A tryptophan, the only one in its chain, sits on the mostly helical face of this target, an Hpt domain-containing protein from Emcibacter. An 84-residue minibinder was modelled against that face and altered round by round. All structures and binding effects here are predictions and may be mistaken.

Target sequence: MSSPLNPVSQAQEAINGLADTYLHWTRSQIKDMFSIIELYEDGRKKFTAGVLEQLYDLSHNIKGMGGSFGYHLMTDVGGSLCSYLRKVDPAETASFKIINAHLKAMDLIISDDITGAGGHAGQKLVAQLKSMVDKSLDGA

Starting binder: MMSREEFLEELRKIMPKKKNKPMQEMIMLMGSTAYDSLEKIPPENRAIILYALLLRIFRAVSGDEDEEELRELARELVKIMFAQ

Structure prediction before any mutation:
Amino acid sequence: MSSPLNPVSQAQEAINGLADTYLHWTRSQIKDMFSIIELYEDGRKKFTAGVLEQLYDLSHNIKGMGGSFGYHLMTDVGGSLCSYLRKVDPAETASFKIINAHLKAMDLIISDDITGAGGHAGQKLVAQLKSMVDKSLDGA
Amino acid sequence: MMSREEFLEELRKIMPKKKNKPMQEMIMLMGSTAYDSLEKIPPENRAIILYALLLRIFRAVSGDEDEEELRELARELVKIMFAQ
């Protein structure tokens, strides 16, 4: 007789449902961030500290929860963006190109449902994003 | 067993008020998912599984709350959910 009292397996299936909720919520947050930065694409407006703080808060939430639900690559990409947003100074020098590249990477992770660390391709993507950040901050 | 709307209202009452609006939305969406998952769970396992789900949600969004505080919140909600 199979055991209906295997709550560990039942809990894991329900936790997978929470991961789907994380995915849908995260997609909504990425869309919001794209809408925010769209205003700065042509360079006519400069980022403010307030806008960067808003982007940081959203990215930090996505980063913090990614590992809890099996999206470790998302945590890596979110971590790179959070590091950039905290280090760029003054806020008006923040790069639309760098922020946009990170958001596109996040969007790809969600669209292709890339779980785990993303393999060699995913880690190469993270390295490229971190290189963009490092070059930008070094080139003050 | 409490209705979905009643459960979500109790979750809203105990939700840490310092969380930003997107995080509050996440907690409520995950609470809704957790509640809805229970219909697939045999009645005898619902309390322990809801506890596990709530604890997972609270840990994922925890900032500086200690572990025992999170467990107490989860136990309280489960107790309220199945008090009847």

The tryptophan is the target's W25, and its nonpolar neighbors include L18, Y22, M65 and F69. The binder met the site with helices 2 and 3 and nearby loops. Each round made substitutions in the binder's parent sequence, the best so far, and was compared with it.

## Round 1: N20M, I41L and A60S

Together, N20M, I41L and A60S ranked far worse. In the parent, loop residues N20 and I41 had respectively hydrogen-bonded to target N61 and rested on target Q10, while A60 in helix 3 touched target F69. The variant had no reliable placement, so the loss could not be traced to one substitution.

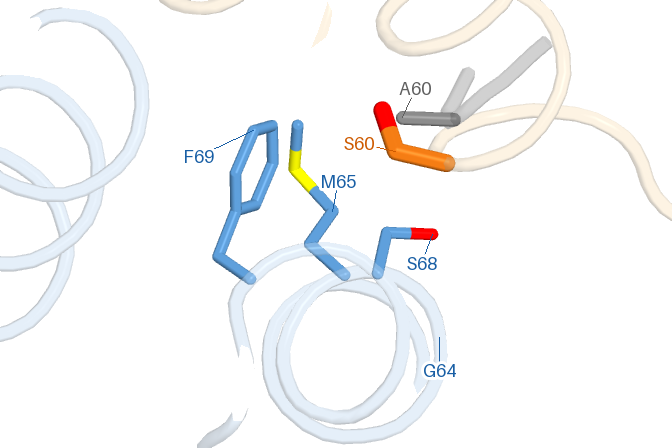
A60S beside target M65, S68 and F69, with the old side chain in gray, the new one in orange and target residues in blue. Each close-up shows one of several predicted models, with close polar atoms joined by dashes; only those that persist from model to model count as bonds in the text.

## Round 2: I49R

I49R was expected to reduce affinity sharply. The helix 3 isoleucine had fitted against target Q10 and A11, and with arginine the complex could not be modelled confidently. A long, charged side chain probably suited this close contact poorly.

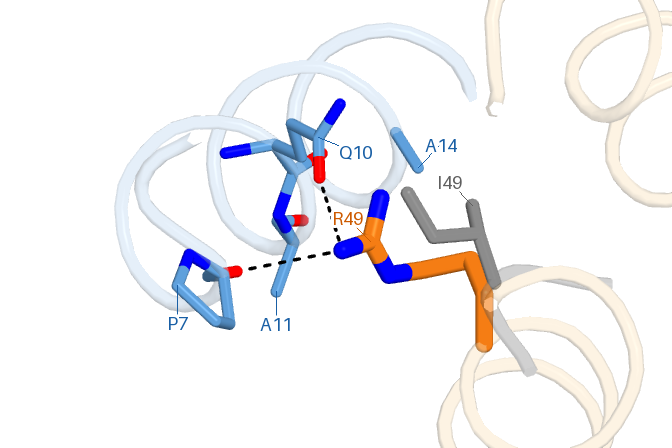
I49R near target P7, Q10, A11 and A14.

## Round 3: E25P

E25P was inferior by the score. The helix 2 glutamate had only grazed target W25, and proline made no lasting contact. Elsewhere, the binder lost its hold on target N61 through N20 and on F69 through A60, while its P22 moved from target L58 to D57. Proline lacks a backbone amide hydrogen and may have distorted the helix.

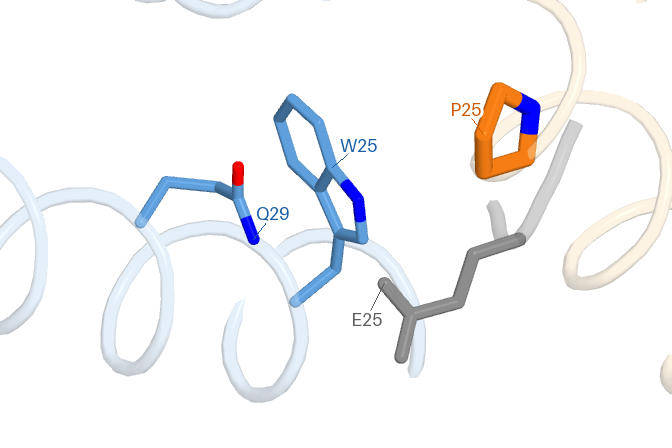
E25P with target W25 and Q29.

## Round 4: E44V

With E44V, the ranking hardly moved, and the parent was retained. This helix 3 glutamate had brushed target L5, whereas valine stayed clear, suggesting that the contact mattered little.

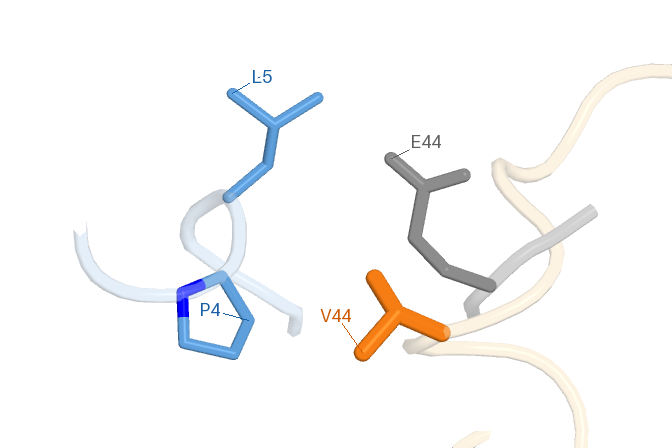
E44V alongside target P4 and L5.

## Round 5: A34D, P42A and I48V

The combination of A34D, P42A and I48V was far inferior by the score, and no dependable pose emerged. Binder A34 had lightly touched target L18, P42 had skimmed target P4 and Q10, and I48 had no stable partner. Placing aspartate's charge near a leucine may have been costly, but that substitution was never tested alone.

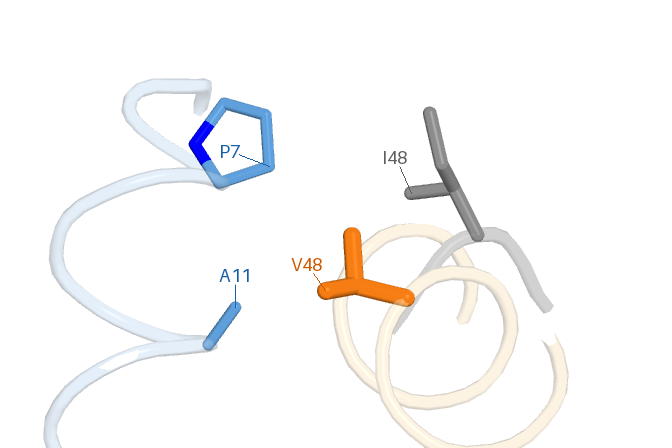
I48V near target P7 and A11, with the variant laid onto the earlier design's pose.

## Round 6: M30I, E44K and N45K

M30I, E44K and N45K were jointly expected to reduce affinity greatly. M30 in helix 2 had nestled among target L18, T21, Y22, M65 and F69. In helix 3, N45 had hydrogen-bonded to target Q10, and E44 was peripheral. With the binder's placement now uncertain, isoleucine's stiffer, branched shape and the new positive charges all remained possible causes.

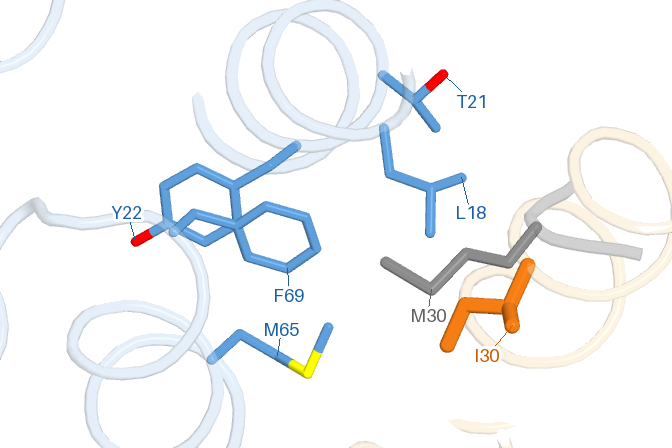
M30I among target L18, T21, Y22, M65 and F69.

## Round 7: L53Y

L53Y ranked far below the parent. From helix 3, leucine had filled a nonpolar patch formed by target A14, I15 and L18. The tyrosine variant found no convincing pose, perhaps because the patch had no room for a ring and its hydroxyl.

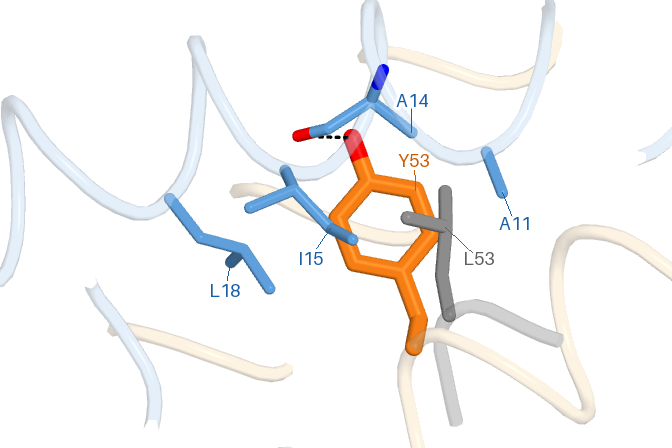
L53Y facing target A11, A14, I15 and L18.

## Round 8: M26F

M26F was expected to enhance affinity and became the parent sequence. Methionine in helix 2 had lain against target Y22, W25 and M65. Phenylalanine kept those partners and reached F69, its flat ring plausibly filling this aromatic pocket more fully. Binder N45 also gained contact with target P7, although the N20 hydrogen bond to target N61 and the V61 contact with target M65 disappeared.

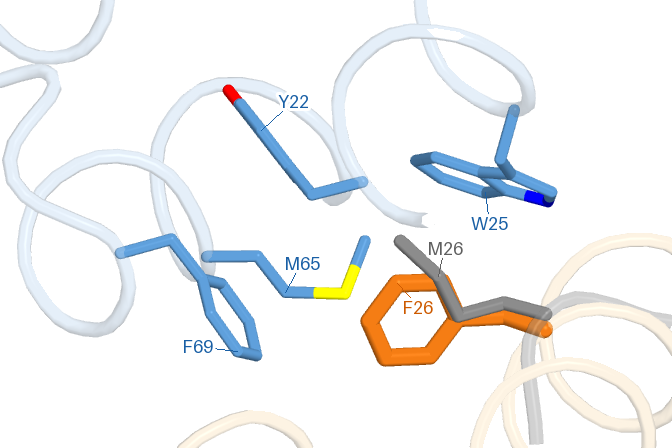
M26F amid target Y22, W25, M65 and F69.

## Round 9: M30Q

M30Q ranked worse. Glutamine still met target L18 and T21 and added a hydrogen bond to the L18 backbone, but gave up methionine's contacts with Y22 and F69. Binder N45 also left target P7. The polar bond apparently did not compensate for the lost packing against aromatic rings.

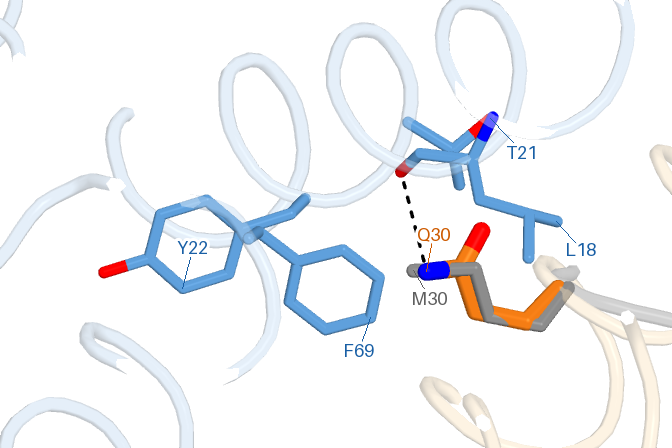
M30Q with target L18, T21, Y22 and F69.

## Round 10: K21P, I41T and I48Y

K21P, I41T and I48Y left predicted affinity about level and were not kept. Binder position 21 stayed off the target, and threonine at 41 only skimmed target Q10, where isoleucine had packed. Tyrosine at 48 newly reached target P7 and V8. The effects may have cancelled, or each may have been small.

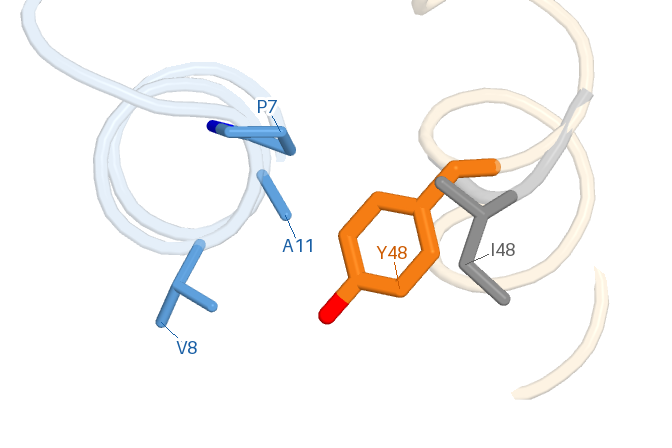
I48Y beside target P7, V8 and A11.

## Round 11: R56L

By the score, R56L roughly tied with the parent, which stayed. This helix 3 arginine had touched target I15, L18 and F69 and hydrogen-bonded to the S68 backbone. Leucine kept only I15 and F69, so that bond seemed dispensable. Meanwhile, binder S37 gained target A14, and M30 lost target Y22.

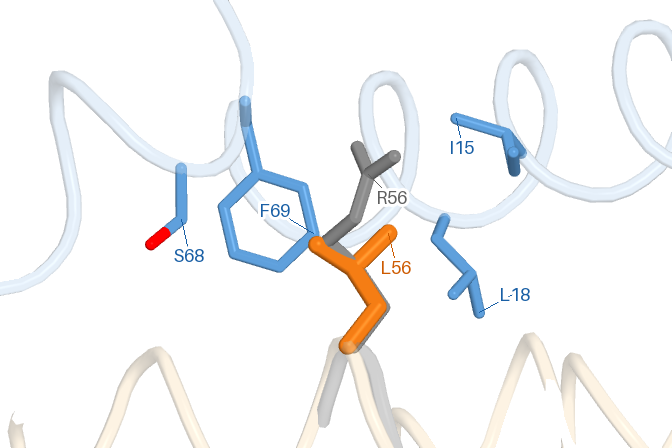
R56L near target I15, L18, S68 and F69.

## Round 12: L29M

L29M ranked about the same and was set aside. In helix 2, methionine settled against target T21 and W25, which leucine had only brushed. The contacts did not explain why closer packing brought no benefit.

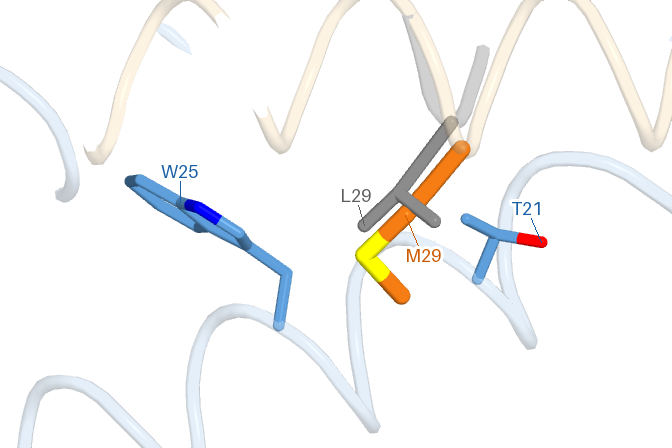
L29M next to target T21 and W25.

## Round 13: P22R, P42D and R56L

The set of P22R, P42D and R56L proved superior by the score, and all were carried forward. Early in helix 2, proline's backbone hydrogen bond to target W25 gave way to an arginine that hydrogen-bonded to target Q29, formed a salt bridge with D32 and lay against L58. In the loop, aspartate turned a glancing contact with target Q10 into packing and hydrogen bonds, including one involving backbone.

Of arginine's former partners, binder L56 kept only target I15. Again, binder S37 gained target A14 and M30 lost target Y22. Since R56L alone had been neutral, the new polar contacts were the likelier source of the gain, though neither P22R nor P42D was isolated.

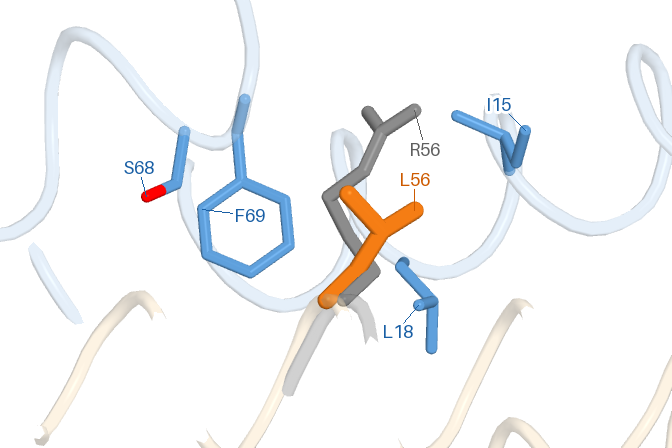
R56L with target I15, L18, S68 and F69.

## Round 14: I48Y

On its own, I48Y was expected to leave affinity essentially unchanged, and it was dropped. Like isoleucine, tyrosine had no steady partner, so its earlier reach to target P7 and V8 did not recur. Binder R22 added packing against target D32, to no evident advantage.

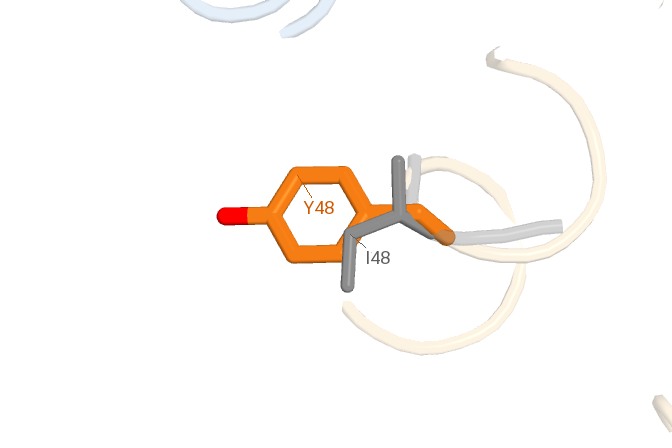
I48Y, with no target residue close enough to be drawn.

## Round 15: I49V

I49V ranked worse than the parent. Valine still touched target Q10 and A11, and binder L56 gained target F69, so the contacts gave no clear reason. One carbon smaller than isoleucine, valine may have filled the space less snugly.

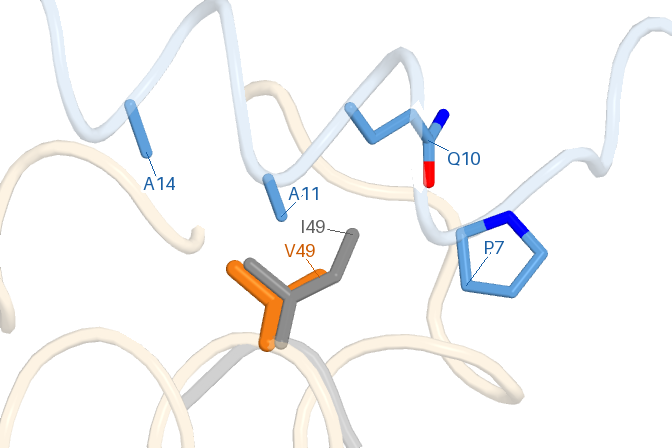
I49V facing target P7, Q10, A11 and A14.

## Round 16: T33L

For T33L, a large reduction in affinity was expected. Threonine in helix 2 had sat against target G17 and L18 while hydrogen-bonding to T21. Leucine touched L18 and T21 but lost both the bond and G17. Binder S37 left target A14, and D42 lost its backbone hydrogen bond with target Q10, though L56 gained target S68 and F69. Glycine lets helices approach closely, and the bulkier leucine may have wedged them apart.

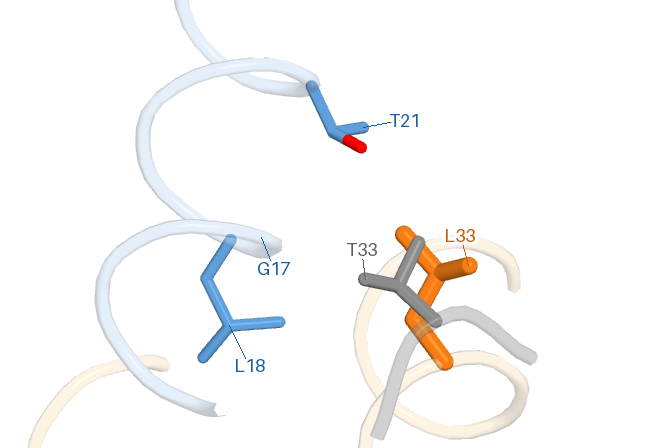
T33L against target G17, L18 and T21.

## Round 17: M30Q, D36S and I49V

Combining M30Q, D36S and I49V gave a design inferior by the score. Glutamine again bonded to the target's L18 backbone while losing F69, valine kept target Q10 and A11, and binder position 36 remained out of contact. Binder D42 lost its backbone hydrogen bond with target Q10. The result agreed with the separate tests of M30Q and I49V, leaving the effect of D36S unknown.

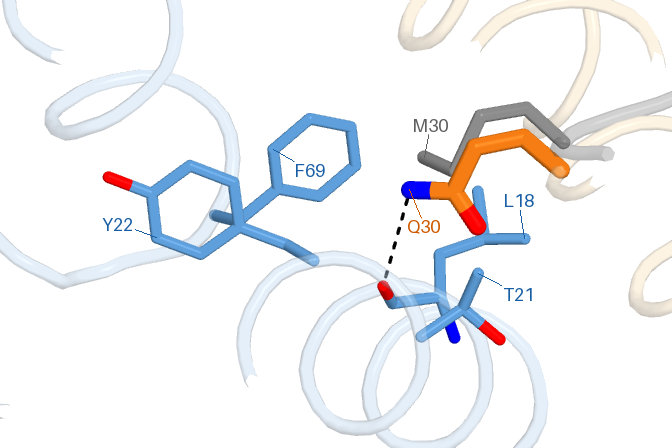
M30Q beside target L18, T21, Y22 and F69.

## The final design

The best design was the one from round 13, carrying P22R, M26F, P42D and R56L. It ranked far better than the start, with a confidently predicted interface.

Final binder: MMSREEFLEELRKIMPKKKNKRMQEFIMLMGSTAYDSLEKIDPENRAIILYALLLLIFRAVSGDEDEEELRELARELVKIMFAQ

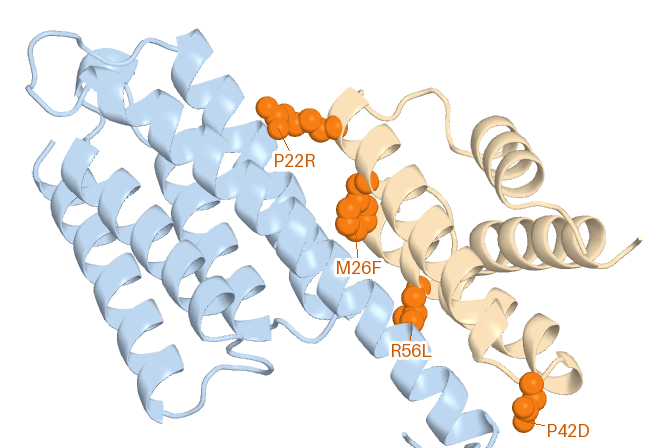
The whole final complex, with the target in pale blue, the binder in pale orange and side chains that differ from the start as orange spheres.

The predictions favored a well-fitted nonpolar core: phenylalanine at binder position 26 against target Y22, W25 and M65, methionine at 30 over target L18 and F69, isoleucine at 49 beside target A11, and leucine at 53 on target A14, I15 and L18. At position 33 they preferred threonine, small enough for target G17 and able to hydrogen-bond to T21.

At the edges, they favored a design with polar partners: binder R22 for target Q29 and D32, and binder D42 and N45 for target Q10, although their separate contributions were unresolved. Position 56 accepted arginine or leucine, and the single substitutions at 29, 44 and 48 mattered little. The predictions argued against proline at binder position 25, glutamine at 30, arginine or valine at 49, and extra bulk at 33 or 53.